The target is a FAS1 domain-containing protein.

Target sequence: MPTIVDIAVNNEGFSTLVAAVQAAGLVEALQSPGPFTVFAPNDAAFAKLPAGTVQTLVQNPPQLARILKFHVVAGKYTQDQLIALGTVDSLEGAPIPIDGPFDSDGSDGDGSFEVKNATVLAADIEADNGIIHVIDTVMLMG

Starting binder: SHRRILATMFELAGSSELAEEWFQNFLKLFKSPEIQKKLREDFAELKKEFEARKAKEAAAAKKNQ

Structure prediction before any mutation:
Amino acid sequence: MPTIVDIAVNNEGFSTLVAAVQAAGLVEALQSPGPFTVFAPNDAAFAKLPAGTVQTLVQNPPQLARILKFHVVAGKYTQDQLIALGTVDSLEGAPIPIDGPFDSDGSDGDGSFEVKNATVLAADIEADNGIIHVIDTVMLMG
Amino acid sequence: SHRRILATMFELAGSSELAEEWFQNFLKLFKSPEIQKKLREDFAELKKEFEARKAKEAAAAKKNQ
């Protein structure tokens, strides 16, 4: 089974995330056994940031690492587990609030949920060392 | 293929030197010599394109002074 890093590097939609993880020096950490839960912004999510933001962050690896660690949780949490918890602590230390699901008709399980105002686009992507939830917005602390 | 990720390294790094550093770490993620060979070929092509673009931008800036 592929690791979280294997899944990310083999999906063209995560090109910015992969480059950022490398610039921050986090590849080896994310290859460890974990398990980890990763809230992974796709390239469209990064494109919502003001122009030049990611380029500035890669020139400041400690700050970039803090932001990326905010997207990582120690432990393997499915969508249902996250919704039940209501909040989880990131590897950075700051809490991530979980809201949802947001269904017009409630409980059939096909609704999206939010993590700190980011919408989860695809949930429960299993990896050898954890789980990935794809999000539509980069989560920034503050 | 992985070409989009390699192109993004140049866009974010802003220099061939930093992109090369990230690329060497990226190569370590792949076991297959055939995949590594393709990655090295693609990276070399993208590096050439990046350096040509930077040279063209520098020449245009001088022309507009």
């Amino acid at each position: 089974m592929p690791t979280i890093v294997d899944i990310a590097v083999n999906n063209e939609g995560f090109s910015t995330l992969v480059a950022a993880v490398q610039a921050a020096g986090l590849v080896e950490a994310l290859q460890s056994p974990g398990p980890f839960t990763v809230f992974a912004p796709n390239d469209a999510a990064f494109a919502k940031l003001p122009a030049g933001t990611v380029q500035t962050l890669v020139q400041n690896p400690p700050q970039l690492a803090r932001i990326l660690k905010f997207h990582v949780v120690a432990g393997k949490y499915t969508q249902d587990q996250l919704i039940a918890l209501g909040t989880v602590d990131s590897l950075e230390g700051a809490p991530i609030p979980i809201d949802g699901p947001f269904d017009s008709d409630g409980s059939d399980g096909d609704g999206s949920f939010e993590v700190k105002n980011a919408t989860v686009l695809a949930a429960d992507i299993e990896a050898d060392n954890g789980i990935i939830h794809v999000i539509d917005t980069v989560m920034l602390m503050g | 293929s992985h070409r989009r990720i390699l192109a993004t390294m140049f866009e974010l790094a802003g220099s061939s030197e930093l992109a090369e550093e990230w690329f060497q770490n990226f190569l370590k993620l792949f076991k297959s010599p055939e995949i590594q060979k393709k990655l090295r070929e693609d990276f070399a092509e993208l590096k050439k394109e990046f350096e040509a673009r930077k040279a063209k931008e520098a020449a245009a800036a001088k022309k507009n002074q």

All structures and outcomes here come from computational prediction, and none has been measured in an experiment.

The first candidate, W22A, is predicted to bind far more weakly than the starting design. Trp22, on the binder's second helix, lies against target Ala23 and Val58. With alanine the binder cannot be placed reliably, which suggests that the broad indole ring anchors it.

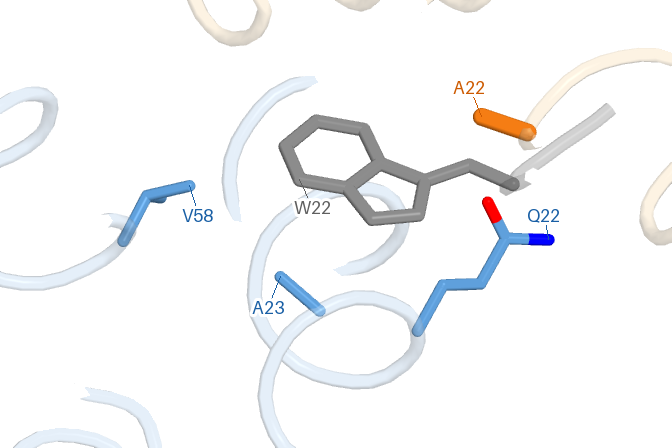
W22A beside target Gln22, Ala23 and Val58, with the old side chain gray, the new one orange and target residues blue. The close-ups each come from a single predicted structure, whose polar contacts are dashed; the text counts only contacts that most of the models share.

With I5V, predicted affinity is lower. Ile5, on the binder's first helix, meets target Val9, Ser15 and Val18. The shorter valine no longer reaches Val9, and binder Phe30 loses that contact too. Binder Leu12 picks up target Val58, apparently too little to compensate.

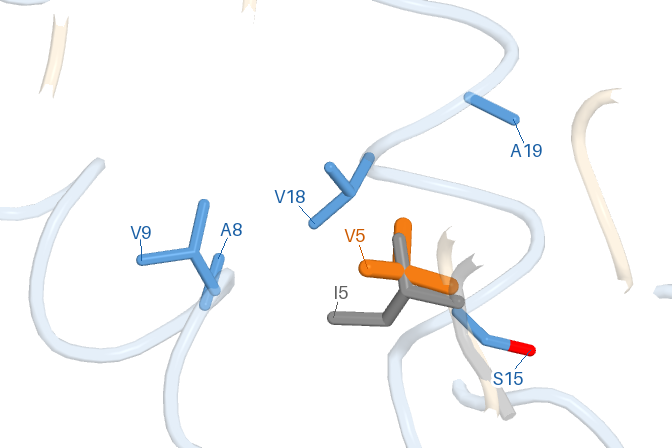
I5V with target Ala8, Val9, Ser15, Val18 and Ala19.

L12Q is predicted to be very harmful. Leu12, on the binder's first helix, rests against target Val54 and Gln55, and the mutant has no dependable binding pose. A polar amide is probably a poor substitute for leucine next to the nonpolar Val54.

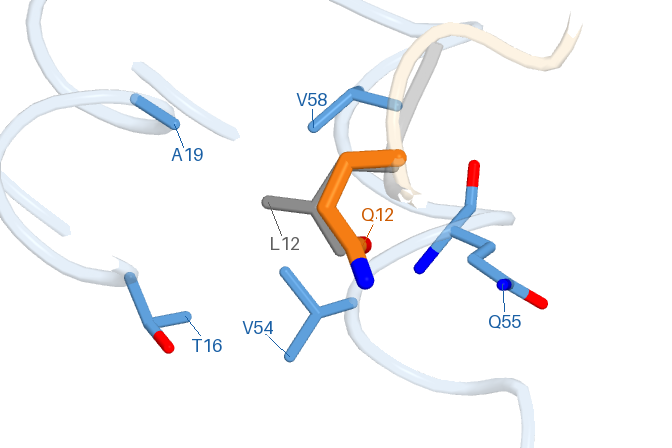
L12Q laid onto the earlier design's pose, with target Thr16, Ala19, Val54, Gln55 and Val58.

S1N+F26V ranks far worse. Binder Ser1 only grazes target Glu12, whereas binder Phe26, on the second helix, covers target Val9, Val18 and Gln22. No convincing complex emerges for the mutant. Loss of the ring is a plausible cause, but this pair cannot apportion the damage.

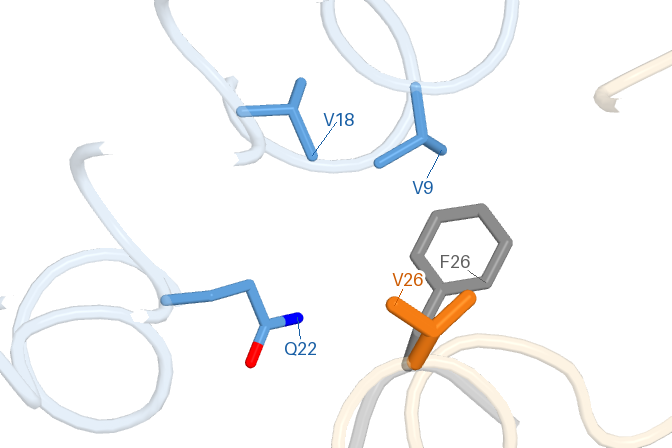
F26V with target Val9, Val18 and Gln22.

The modelled interface improves with N25G, which becomes the running best. Asparagine and glycine alike make only marginal contact with target Gln22, but the backbone of binder Ala13 gains a hydrogen bond to target Gln59. Removing the side chain may let the second helix settle closer to the target.

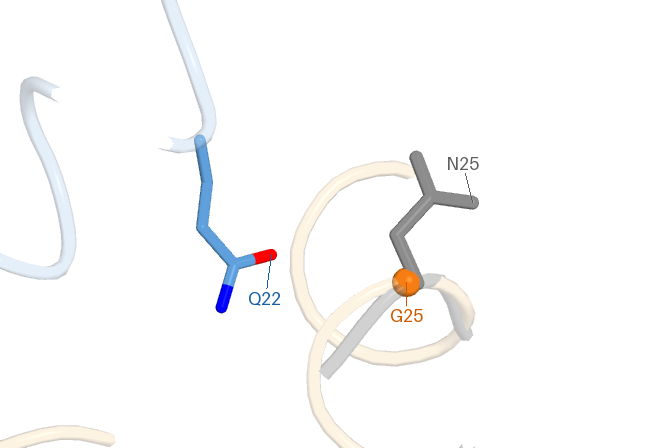
N25G next to target Gln22.

F26Y is predicted to bind much more weakly than the running best. Tyrosine keeps the contacts with target Val9 and Val18 but loses Phe26's backbone hydrogen bond to target Gln22. The bond from binder His2 to target Asn10 also disappears. The added hydroxyl may be hard to accommodate on this nonpolar patch.

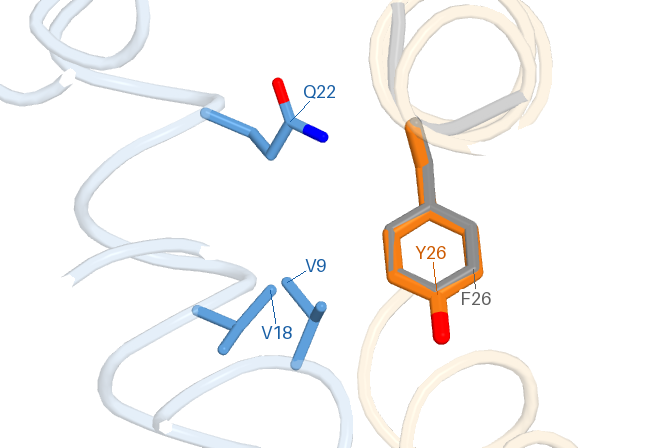
F26Y with target Val9, Val18 and Gln22.

Q24E+L29V ranks better, and both mutations join N25G in the running best. Binder position 24 has no lasting contact with the target as either residue. Further along the second helix, Leu29 touches target Val5, while Val29 reaches both Val5 and Val9. The compact side chain may fit better, though the added charge could also contribute.

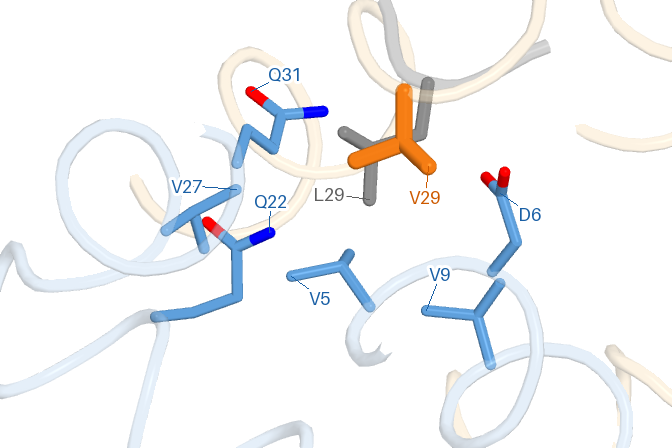
L29V with target Val5, Asp6, Val9, Gln22, Val27 and Gln31.

W22M sends predicted affinity much lower. Tryptophan spans target Gln22, Ala23 and Val58, while methionine meets only Ala19 and Ala23. Binder Leu12 gains target Val58, and binder Ser1 loses its backbone hydrogen bond to target Glu12. Together with the alanine result, this suggests that the site needs a broad ring as well as hydrophobicity.

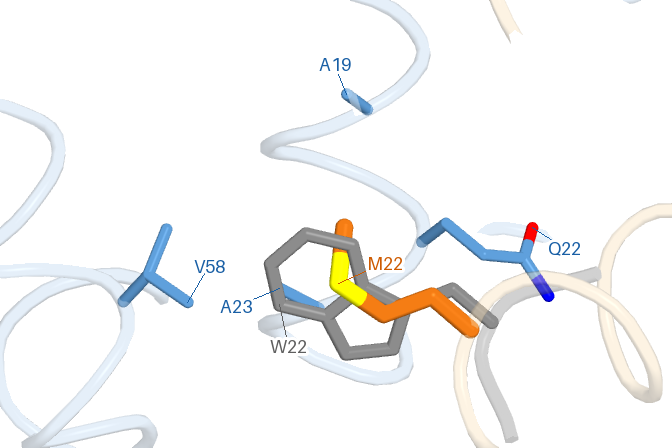
W22M with target Ala19, Gln22, Ala23 and Val58.

S1N on its own is predicted to be harmful. In the running best, the backbone of the binder's terminal serine hydrogen-bonds to target Glu12, but asparagine only brushes that residue. Since the bond comes from the main chain, the larger side chain presumably acts by shifting the terminus.

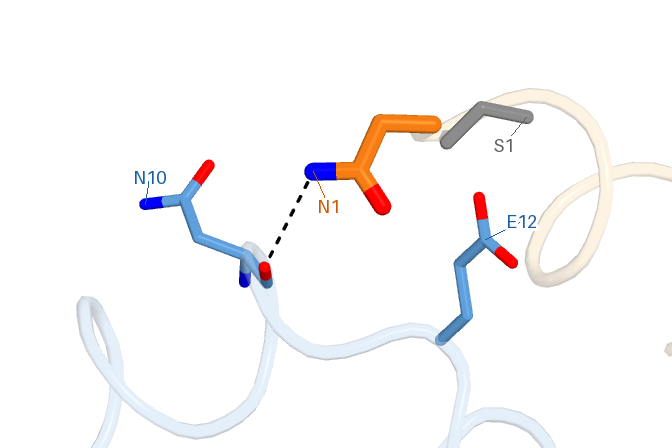
S1N with target Asn10 and Glu12.

With G25T, the modelled interface deteriorates sharply. Glycine makes scant contact with target Gln22, whereas threonine presses against target Val27, and the hydrogen bond from binder Ala13 to target Gln59 is lost. The new contact may be an obstruction, with the branched side chain propping the helix away.

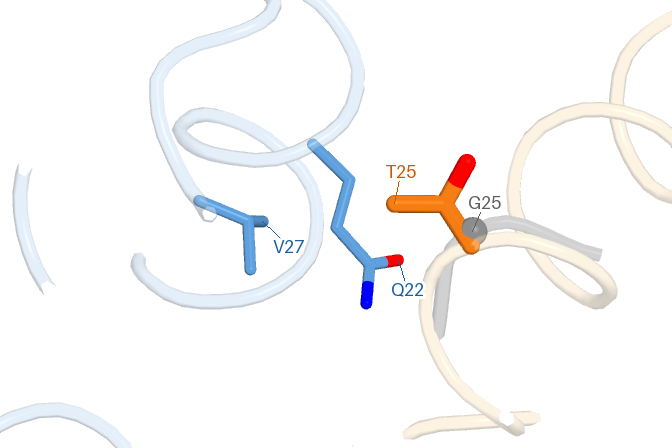
G25T with target Gln22 and Val27.

R4D ranks worse. Arg4, on the binder's first helix, lies along target Glu12 and forms a salt bridge with target Asp43. Aspartate gives up the bridge and brings negative charge close to Glu12, a likely source of repulsion. Binder Thr8 also loses its hydrogen bond to target Ser15. New links from binder Leu12 to target Val58 and from the binder's Trp22 backbone to target Gln22 do not offset this.

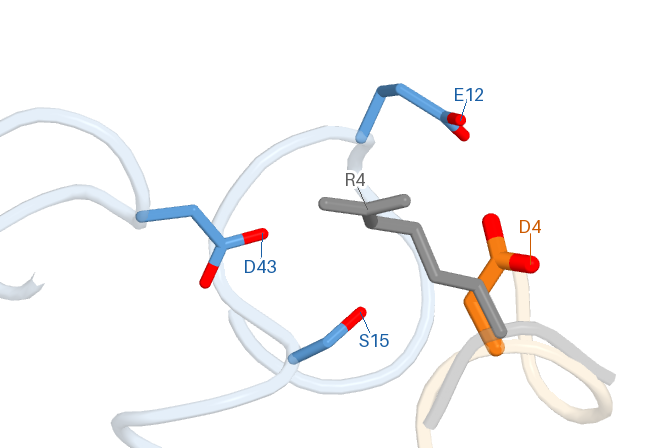
R4D with target Glu12, Ser15 and Asp43.

Predicted affinity is far lower for L18Y. Leu18, on the binder's second helix, hardly reaches target Gln59, yet tyrosine leaves the binder without a reliable pose. The contacts do not explain this, though the bulky ring might disturb the binder's own fold.

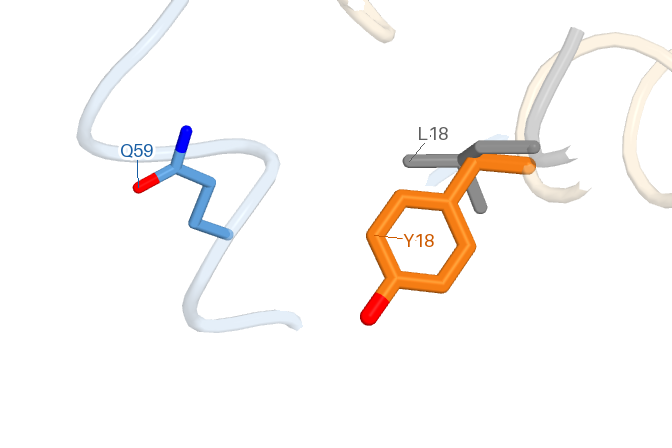
L18Y near target Gln59.

I5H is predicted to bind more tightly and is carried into the running best. Histidine keeps isoleucine's contacts with target Val9, Ser15 and Val18, adds Glu12, and hydrogen-bonds to the backbone of target Ala8 and Asn11. Its ring seems suited to a spot where nonpolar surface meets exposed main chain. Binder Trp22 also gains target Ala19. The improvement comes despite the loss of the bond from binder Ser1 to target Glu12 and the salt bridge from binder Arg4 to target Asp43.

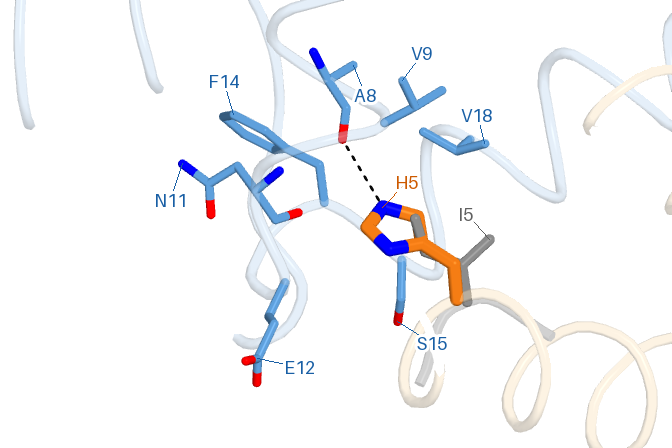
I5H with target Ala8, Val9, Asn11, Glu12, Phe14, Ser15 and Val18.

R4H+F26T is predicted to be severely harmful. It replaces binder Arg4, against target Glu12, and binder Phe26, against target Val9 and Val18, and the mutant's placement is uncertain. Small, polar threonine would cover those valines poorly, but its effect cannot be separated from that of histidine.

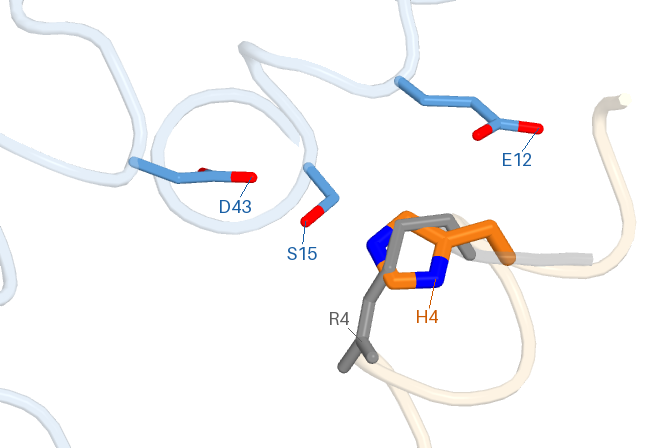
R4H with target Glu12, Ser15 and Asp43.

A13V ranks much worse. Ala13, on the binder's first helix, now only skims target Gln59, and valine has no consistent partner on the target. Around target Gln22, binder Trp22 trades packing for a backbone hydrogen bond, and binder Phe26 gains a contact. These shifts hardly account for so large a drop. Valine's lower preference for helices may play a part.

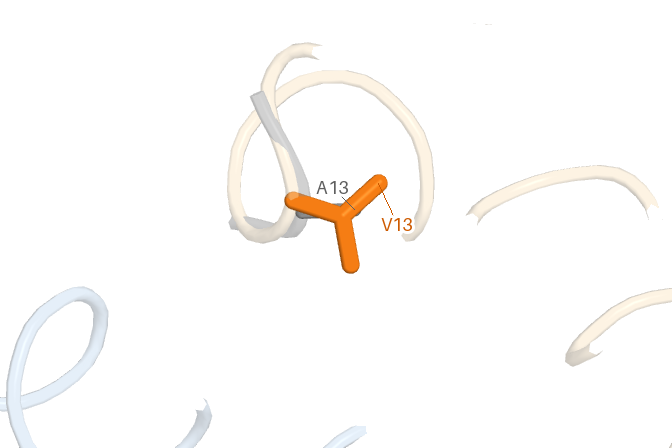
A13V, with no target residue near enough to be drawn.

The modelled interface deteriorates greatly with F26H+V29F. Binder His26 keeps target Val9 but loses Val18, while binder Phe29 adds target Val27 to Val5 and Val9. Binder His2 still touches target Asn10 but without its hydrogen bond, and backbone bonds appear from binder Ser1 and Trp22 to target Glu12 and Gln22, respectively. Either polarity at position 26 or bulk at position 29 could be responsible.

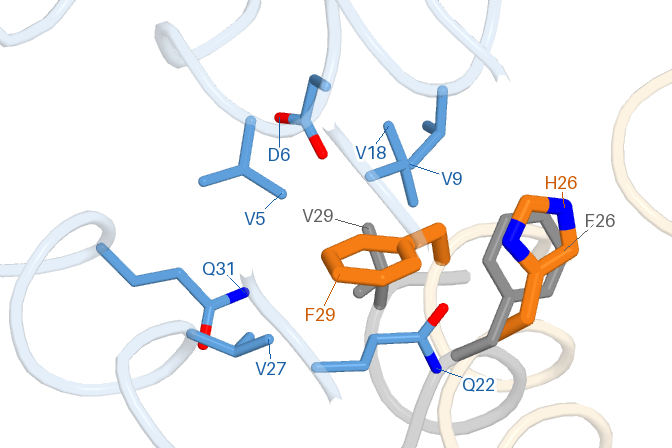
F26H+V29F with target Val5, Asp6, Val9, Val18, Gln22, Val27 and Gln31.

G25N, which restores the starting residue, is predicted to bind more weakly. Both residues only graze target Gln22, and binder Phe26 gains a contact with it, so the contacts offer no clear cause. Still, glycine's advantage over both asparagine and threonine suggests that there is little room here.

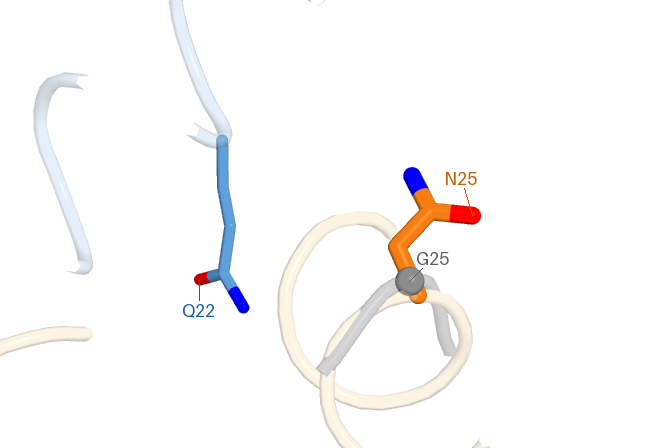
G25N next to target Gln22.

H5I+V29L, a double reversion, gives lower predicted affinity. Binder Ile5 keeps target Val9, Ser15 and Val18 but loses Glu12 and the hydrogen bonds to the target's backbone. Binder Leu29 keeps target Val5 and trades Val9 for Val27. The result agrees with histidine's earlier benefit but leaves the separate value of Val29 unresolved.

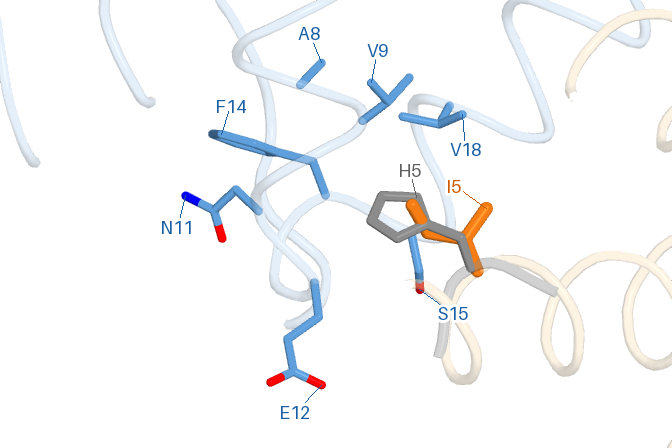
H5I with target Ala8, Val9, Asn11, Glu12, Phe14, Ser15 and Val18.

The best design overall carries I5H+Q24E+N25G+L29V. It ranks far better than the start, and its interface is predicted with confidence.

Final binder: SHRRHLATMFELAGSSELAEEWFEGFLKVFKSPEIQKKLREDFAELKKEFEARKAKEAAAAKKNQ

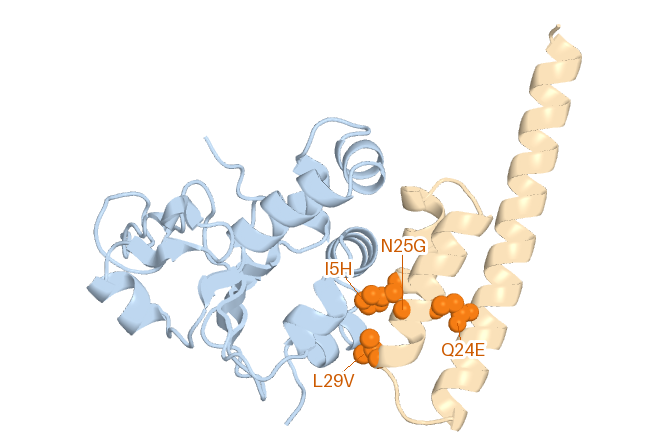
The final complex, with the target pale blue, the binder pale orange and the side chains that differ from the start as orange spheres.

The predictions favor a binder that covers the target's nonpolar helical surface with well-fitted side chains. Binder Trp22 supplies a broad ring over target Ala19, Gln22, Ala23 and Val58. Binder Phe26 sets a nonpolar ring on target Val9 and Val18, and binder Leu12 lies against target Thr16, Val54 and Gln55. Binder Val29 and Phe30 complete the cover of target Val9, although the preference for Val29 is never tested alone.

At the polar edge, the predictions favor histidine at binder position 5, where it can both pack and hydrogen-bond to the backbone of target Ala8 and Asn11. Binder His2 and Thr8 add hydrogen bonds to target Asn10 and Ser15. Arginine suits binder position 4, beside target Glu12, even though its salt bridge appears dispensable.

They disfavor a smaller side chain at binder position 22, added polarity at 12 or 26, and negative charge at 4. Binder positions with little direct contact matter too: Ser1, Ala13, Leu18 and Gly25 are each predicted to do better than the larger residues tried in their place.